Side-chain changes in a minibinder against lumazine synthase

The target was 6,7-dimethyl-8-ribityllumazine synthase from Verrucomicrobiota: MSQLSPSSLQIDGSDFRIGIVAARFNEEYVAGLLDGAVAALKSSGVADDAIVVERVPGSNELPVAAKFLVESGKFDAVIALGVVIAGGTRHYEMVSDSANYGLQEVAITTGTPVVAGLIVGDNEEQVRERCIGSIPKGTEFGQCALEMAQLRRNYS

The starting design was a three-helix minibinder of 76 residues: SISEDAVKHFIRVMKFFMMLMRRFIKENADEDNSVLKEILRRKEEVLELHKNGEISGAEMRRRMFGLQSLYDELFQ

Computed backbone of the complex, before any changes:
Amino acid sequence: MSQLSPSSLQIDGSDFRIGIVAARFNEEYVAGLLDGAVAALKSSGVADDAIVVERVPGSNELPVAAKFLVESGKFDAVIALGVVIAGGTRHYEMVSDSANYGLQEVAITTGTPVVAGLIVGDNEEQVRERCIGSIPKGTEFGQCALEMAQLRRNYS
Amino acid sequence: SISEDAVKHFIRVMKFFMMLMRRFIKENADEDNSVLKEILRRKEEVLELHKNGEISGAEMRRRMFGLQSLYDELFQ
């Protein structure tokens, strides 16, 4: 009996085009996510010119920007990257809820995979560990985009 | 140019955020929400101007991006 292993989950990305929208707010950490995602895409064979990155002010702008990329018809998947750090206020939940709501709506209504790569952390140290630490979450977001792009093709 | 669907989607997301703002204000009425209320009022005005045809979808988005950036700077 065969079963999938971590190595057998590698996706051949050489034919995929991936769009990325990345928030500028919390730039250092978003840059870490972006670097990880791009590296994961390239390590799976996605060509440099098949990765398109767009920047937006903050996490609340991720949904509409993802919609722009999806409507262009150019991408097999879109990755949305943002960082929200819980300060001394409860407003961070409103930002994360709104962004996730909009990103899910884009994916469901269009049928194009949209990876909601929003990191929400309790403090800067927790966020740093996940964005630019030893195992940055950007890698996982890139891998997820490829898996979902492949899944979509399997049912096209 | 941006599709009418993308404009409608943008409006839905902004209205969802504004609903969260209204709920926060109501639940925290004992706090000073004057800045939050002013941002909310400006967002409402921008959506109304667009609904009435007084500004384009592009202008509506530009103004809303500015207000959202202001919110993010002050509260995030």
């Amino acid at each position: 009996m065969s079963q999938l292993s971590p190595s057998s989950l590698q996706i051949d990305g050489s034919d995929f085009r991936i769009g990325i929208v990345a928030a500028r707010f919390n730039e250092e950490y978003v840059a870490g996510l972006l670097d990880g995602a791009v590296a994961a895409l390239k390590s799976s064979g996605v060509a440099d010119d098949a990765i398109v990155v767009e920047r937006v002010p903050g996490s609340n702008e991720l949904p509409v920007a993802a919609k722009f990329l999806v409507e262009s018809g150019k991408f097999d998947a879109v990755i949305a990257l943002g960082v929200v750090i819980a300060g001394g206020t409860r407003h961070y939940e409103m930002v994360s809820d709104s962004a996730n709501y909009g990103l899910q709506e884009v994916a469901i209504t269009t049928g194009t995979p949209v990876v909601a790569g929003l990191i929400v952390g309790d403090n800067e140290e927790q966020v740093r560990e996940r964005c630019i630490g030893s195992i940055p979450k950007g890698t996982e977001f890139g891998q997820c985009a490829l898996e979902m792009a492949q899944l979509r093709r399997n049912y096209s | 140019s941006i599709s009418e669907d993308a404009v409608k989607h943008f409006i839905r997301v902004m209205k969802f955020f504004m609903m969260l703002m209204r709920r926060f204000i109501k639940e925290n009425a004992d706090e000073d929400n004057s800045v939050l209320k002013e941002i909310l009022r400006r967002k409402e005005e921008v959506l109304e101007l667009h609904k009435n045809g007084e500004i384009s979808g592009a202008e509506m988005r530009r103004r809303m991006f500015g207000l959202q950036s202001l919110y993010d700077e002050l509260f995030q």

The site on the target was mostly helical. One stretch carried N60, E61, V64, K67, F68 and E71, and another ran from H91 through M94, V95 and S98 to E105 and V106. Loop and strand residues, including F25, N26 and I85, completed the surface.

All structures here were computed, and every judgment about binding rests on an assessment of those predicted interfaces rather than on measurement. Each step made one change to the parent, meaning the best design so far, and a variant replaced the parent only if it ranked higher. Changes always refer to binder residues.

The first step was R61L, in helix 3, and its outcome was a large gain in predicted binding. The starting design could not be placed on the target with confidence, so the arginine had no reliable contacts to compare. The leucine only grazed the target's V64, which hardly explains so large an effect. Removing a long, charged side chain from beside a nonpolar patch may have mattered more than any new packing. R61L was carried forward.

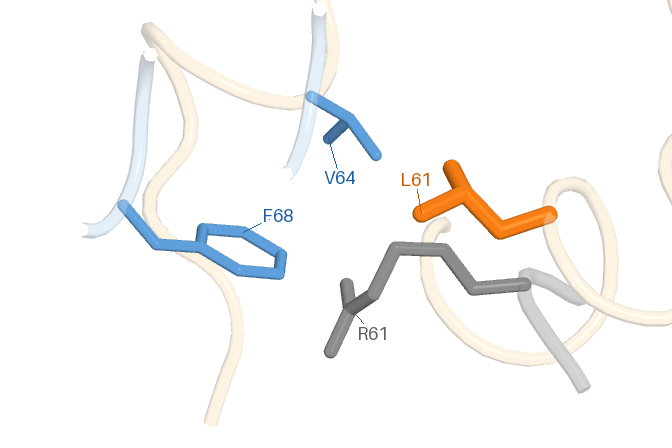
R61L beside the target's V64 and F68, with the old side chain in gray, the new one in orange and target residues in blue. These views use one predicted model apiece and draw its polar contacts as dashes; the text counts only contacts that most of the models share.

Setting Y71F, also in helix 3, against the new parent gave the advantage in predicted binding to the variant. The tyrosine had rested against the target's H91 and hydrogen-bonded to both its side chain and its backbone. Phenylalanine gave up those bonds but lay against the target's M94 and V95 as well as H91, while the binder's I2 met the target's F68. In this setting, broader nonpolar packing seemed to compensate for the missing hydroxyl. Y71F was kept.

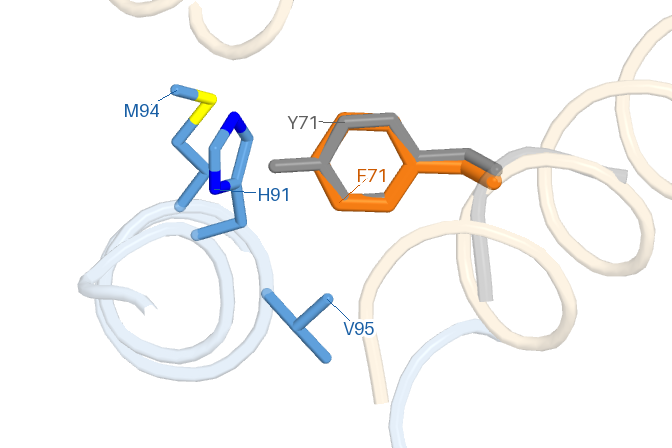
Y71F with the target's H91, M94 and V95.

With that parent as the baseline, Q68N in helix 3 raised predicted affinity. Glutamine had packed against the target's N60 and hydrogen-bonded to it. Asparagine, one methylene shorter, kept the packing and bonded to the target's E61 instead, perhaps because its amide was better placed for that carboxylate. Other contacts shifted too: the binder's H9 and V13 reached the target's G102, and the binder's D72 lost its hydrogen bond to N60. The parent now carried R61L, Y71F and Q68N.

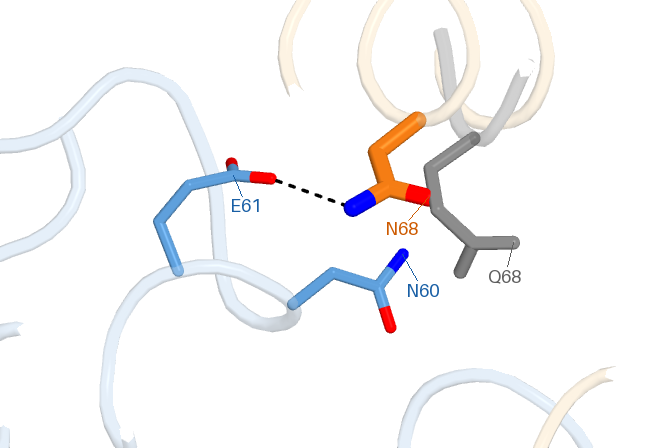
Q68N with the target's N60 and E61.

Following N68T at the same position, the target was predicted to be bound far worse than by the parent. Threonine still touched the target's N60 but made no hydrogen bond to E61, and the binder's F17, F71 and D72 each lost some packing. The return of the bond between D72 and the target's N60 did not make up for this. Taken with glutamine, the result suggested that polarity alone was insufficient here and that asparagine's reach and shape mattered. N68 stayed.

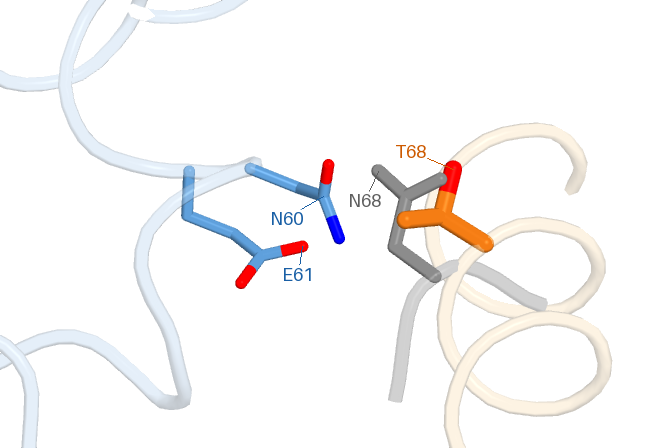
N68T with the target's N60 and E61.

The outcome of L74N, in helix 3, was no real change in modelled binding. Neither side chain made a lasting contact with the target, so trading a nonpolar group for an amide had little at the interface to disturb. The parent was retained.

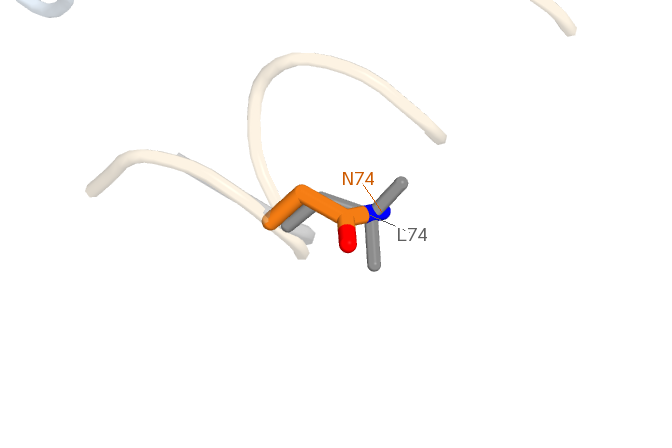
L74N, with no target residue near enough to be drawn.

Between L20M, in helix 1, and the parent, predicted binding was a tie. Leucine had leaned on the target's M94, and the longer methionine also reached D97 and S98. Meanwhile the binder's V13 lost touch with the target's G102. The wider reach brought no net benefit, and leucine stayed.

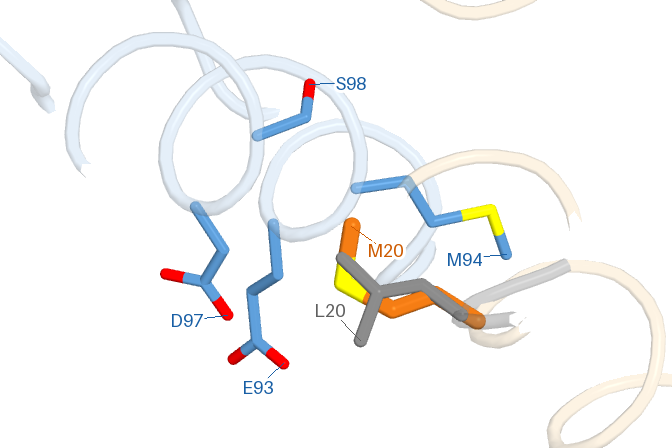
L20M with the target's E93, M94, D97 and S98.

Relative to the parent, F16L in helix 1 kept computed affinity at baseline. The ring had covered the target's D97, S98 and Y101, and leucine still reached S98 and Y101. A smaller nonpolar side chain apparently did the essential work, but it offered no advantage and was not adopted.

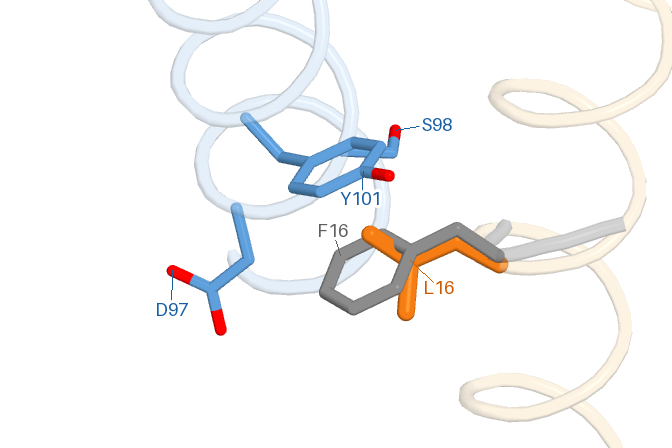
F16L with the target's D97, S98 and Y101.

After L61Y in helix 3, the variant was expected to bind about as well as the parent. Where leucine had only brushed the target's V64 and F68, tyrosine packed against both, although the binder's H9 and R12 lost their packing with the target's E105. The position evidently had room for a large uncharged ring without rewarding it. L61 remained.

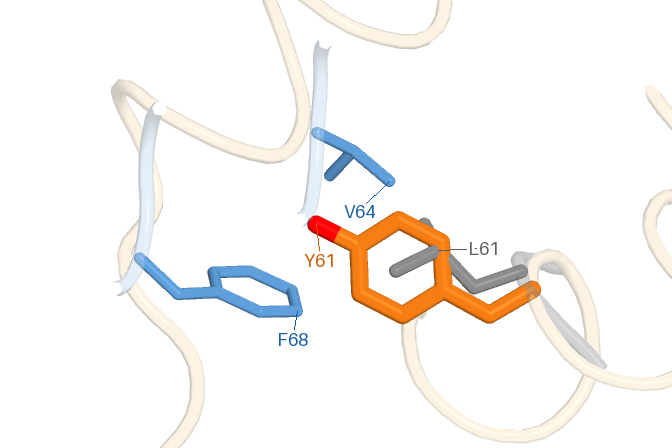
L61Y with the target's V64 and F68.

A6L, early in helix 1, resulted in a loss of predicted binding. Alanine had touched only the target's F68, whereas leucine met V64, K67, F68 and E71. Farther along the helix, the binder's H9 and R12 stopped packing against the target's E105, but the same loss had been tolerated with L61Y and so was not a sufficient explanation. The larger side chain may have crowded a place where the helix sat close to the target. Alanine was kept.

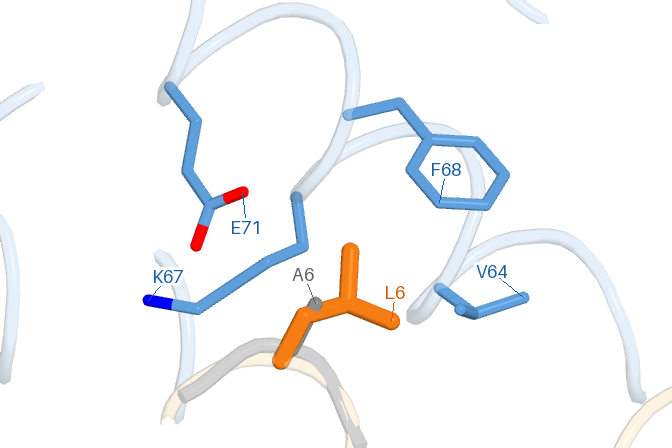
A6L with the target's V64, K67, F68 and E71.

Comparing H9F, in helix 1, with the parent gave a tie in computed binding. Histidine had sat among the target's P63, G102, E105 and V106, with a hydrogen bond to the backbone of G102. Phenylalanine lost that bond and the E105 contact but added the target's V64 and K67. Nonpolar packing plausibly replaced the polar interaction at about equal value, and the parent stood.

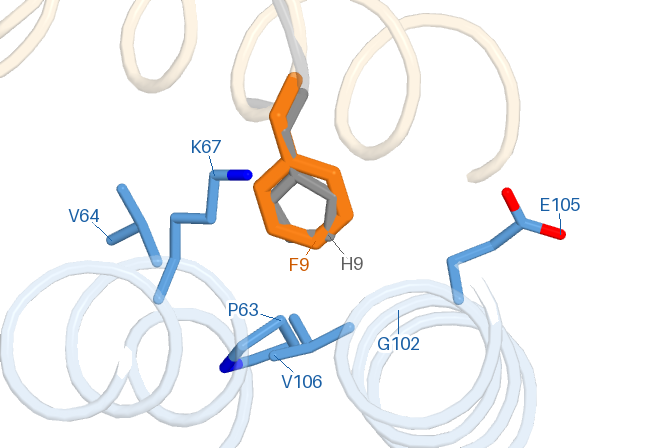
H9F with the target's P63, V64, K67, G102, E105 and V106.

With the parent as the reference, F71Y, which restored the starting residue in helix 3, left predicted affinity about level. Tyrosine again hydrogen-bonded to the target's H91, but this time it also kept the packing against M94 and V95 that it had lacked earlier. The binder had since acquired N68, which may have altered how the ring sat. Both steps at position 71 fitted the idea that reaching this nonpolar patch mattered more than the hydroxyl. F71 was retained.

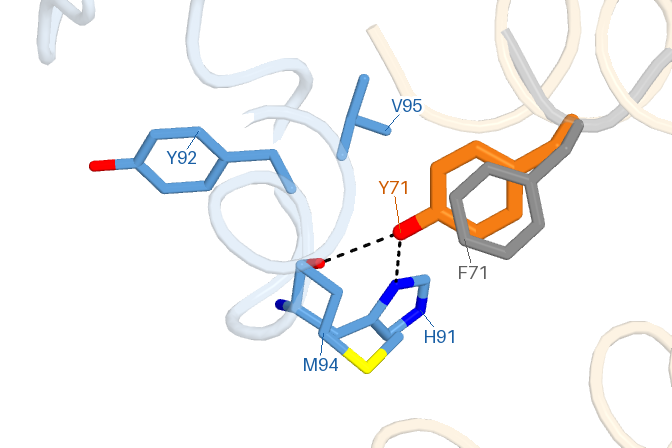
F71Y with the target's H91, Y92, M94 and V95.

Following F17M in helix 1, the target was predicted to be bound about as well as before. Methionine preserved the ring's contacts with the target's N60 and S98 but lost M94, while the binder's V13 picked up the target's P63. A flexible nonpolar chain seemed an adequate substitute, though the change was not carried forward.

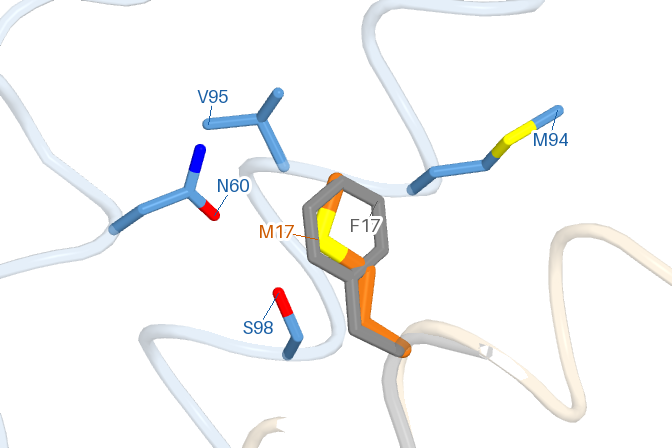
F17M with the target's N60, M94, V95 and S98.

The outcome of S3Y, in the loop before helix 1, was weaker predicted binding. Serine had hydrogen-bonded to the target's E71, while tyrosine lay against the target's F68 instead. The nearby salt bridge between the binder's D5 and the target's K67 also disappeared. New contacts elsewhere, including a hydrogen bond from the binder's H9 to the target's E105, apparently did not repay the loss of these polar links. Serine stayed.

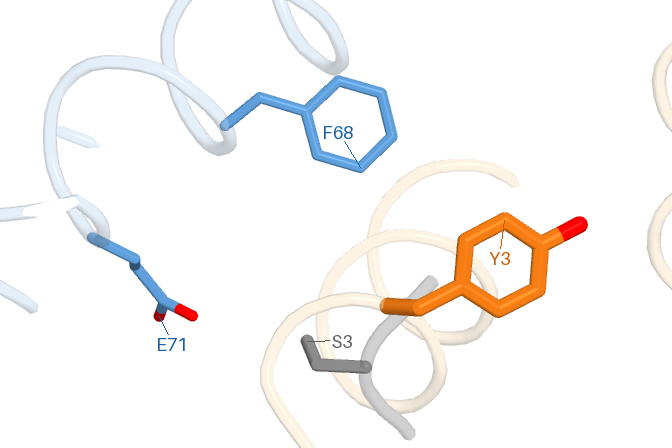
S3Y with the target's F68 and E71.

When D72F, in helix 3, was set against the parent, the parent had a large advantage in modelled binding. Aspartate had touched the target's F25, and phenylalanine extended to G58, S59, N60 and V95 as well. However, the binder's terminal Q76 lost its hydrogen bond to the backbone of the target's I85. The ring may have wedged into a partly polar area and displaced the end of the binder, so that touching more residues made for a poorer fit. The change was dropped.

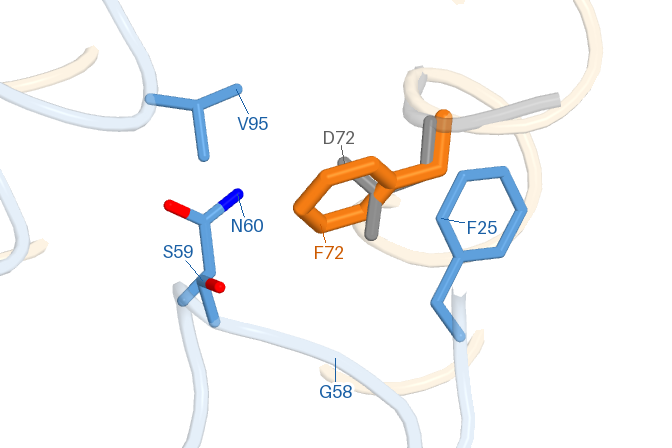
D72F with the target's F25, G58, S59, N60 and V95.

Against the parent's baseline, L61V in helix 3 lowered predicted affinity. Leucine's light touch on the target's V64 and F68 gave way to no consistent contact. Since tyrosine had been tolerated, the position seemed to need an uncharged side chain long enough to reach this patch. Valine's branching next to the backbone also suits a helix less well. Leucine was kept.

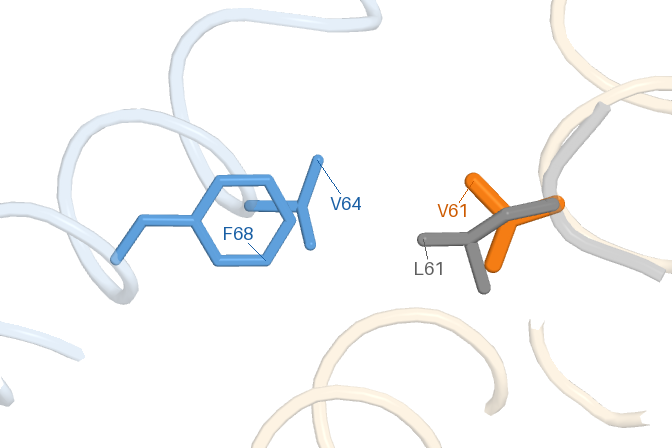
L61V with the target's V64 and F68.

With F17Y in helix 1, the variant was expected to hold the target about as well as the parent did. Both rings packed against the target's N60, M94 and S98, and the added hydroxyl found no hydrogen-bond partner there. As with methionine, the position appeared tolerant of a large, mostly nonpolar replacement. The parent was unchanged.

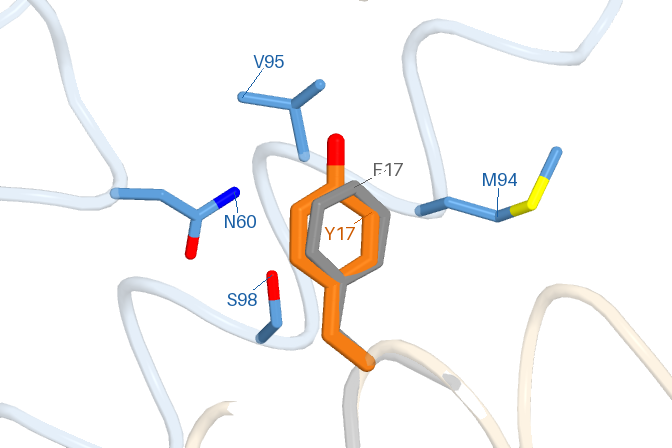
F17Y with the target's N60, M94, V95 and S98.

R41K, in helix 2, produced no real change in predicted binding. The swap preserved the positive charge, and neither residue engaged the target in any sustained way. Arginine stayed.

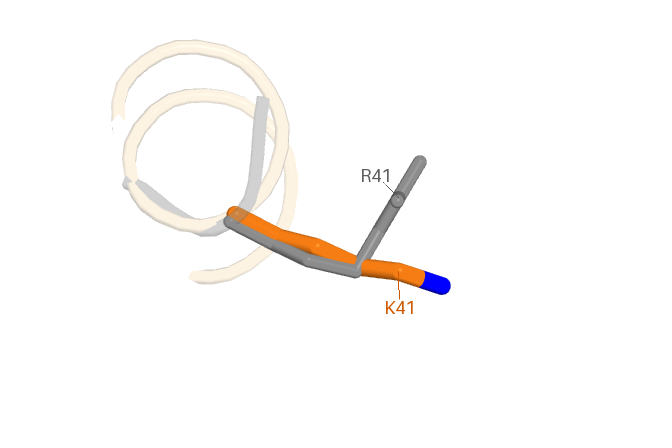
R41K, with no target residue close enough to be shown.

F24Q, late in helix 1, tied with the parent in computed binding. Phenylalanine had lain across the target's R90, H91 and M94, and glutamine kept H91 and M94. The ring and its contact with R90 therefore seemed dispensable, but the variant did not replace the parent.

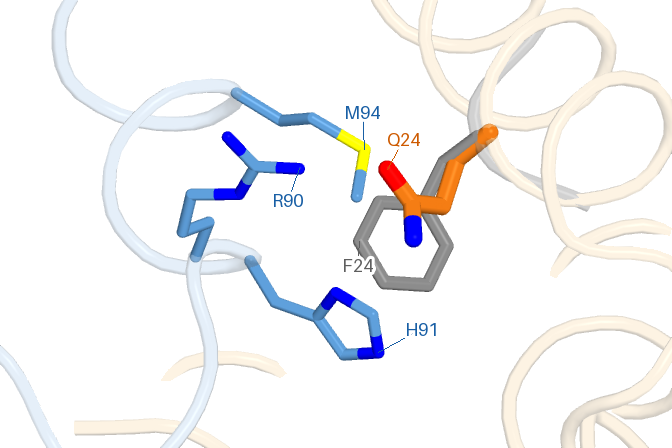
F24Q with the target's R90, H91 and M94.

Compared with the parent, R12N in helix 1 held predicted affinity at baseline. Arginine had packed against the target's E105 and formed a salt bridge with it, whereas asparagine only skimmed the target's Y101 and E105. The bridge may have contributed little, as is common when water competes for charged groups. R12 was retained.

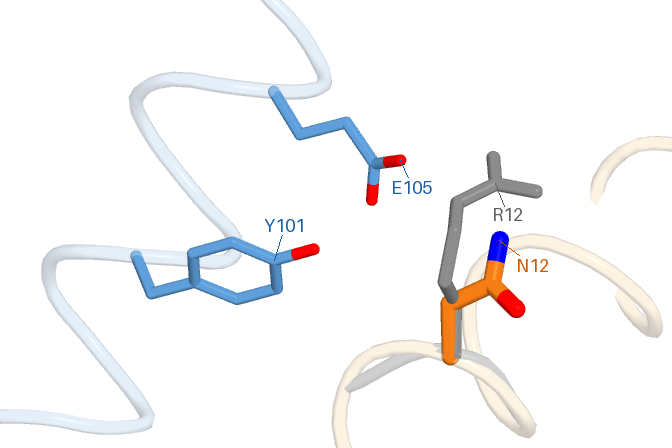
R12N with the target's Y101 and E105.

The best design of the series carried R61L, Q68N and Y71F. It ranked far above the start in predicted binding, and its interface was modelled with confidence.

Its sequence was: SISEDAVKHFIRVMKFFMMLMRRFIKENADEDNSVLKEILRRKEEVLELHKNGEISGAEMLRRMFGLNSLFDELFQ

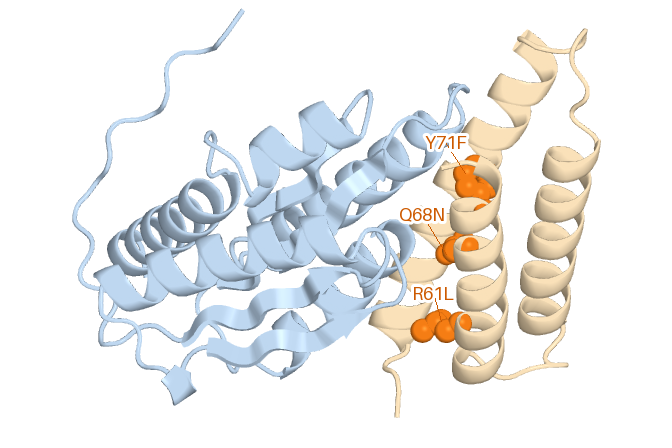
The whole final complex, with the target in pale blue, the binder in pale orange and the side chains that differ from the start as orange spheres.

Overall, the predictions favored a binder that laid helices 1 and 3 across the target's helical surface. On helix 3, they preferred an uncharged side chain at position 61, leucine or tyrosine, long enough to reach the target's V64 and F68. They favored asparagine at 68, bonded to the target's E61, and an aromatic ring at 71 that covered the target's M94 and V95 as well as H91.

Helix 1 supplied a broad and more forgiving face, with binder positions 9, 13, 16, 17, 20 and 24 running along the target from V106 to R90. Single swaps among sizeable, mostly nonpolar residues were tolerated at 9, 16, 17 and 20, as were amides at 12 and 24. Polar links held both ends of the favored design: the binder's S3 and D5 met the target's E71 and K67, and the binder's Q76 met the target's N26 and I85 backbone.

The predictions disfavored arginine or valine at binder position 61, glutamine and especially threonine at 68, and bulky replacements for the binder's small S3, A6 and D72. Against this target, side chains that fitted the available space and preserved the polar links at the ends fared better than those that simply touched more of the surface.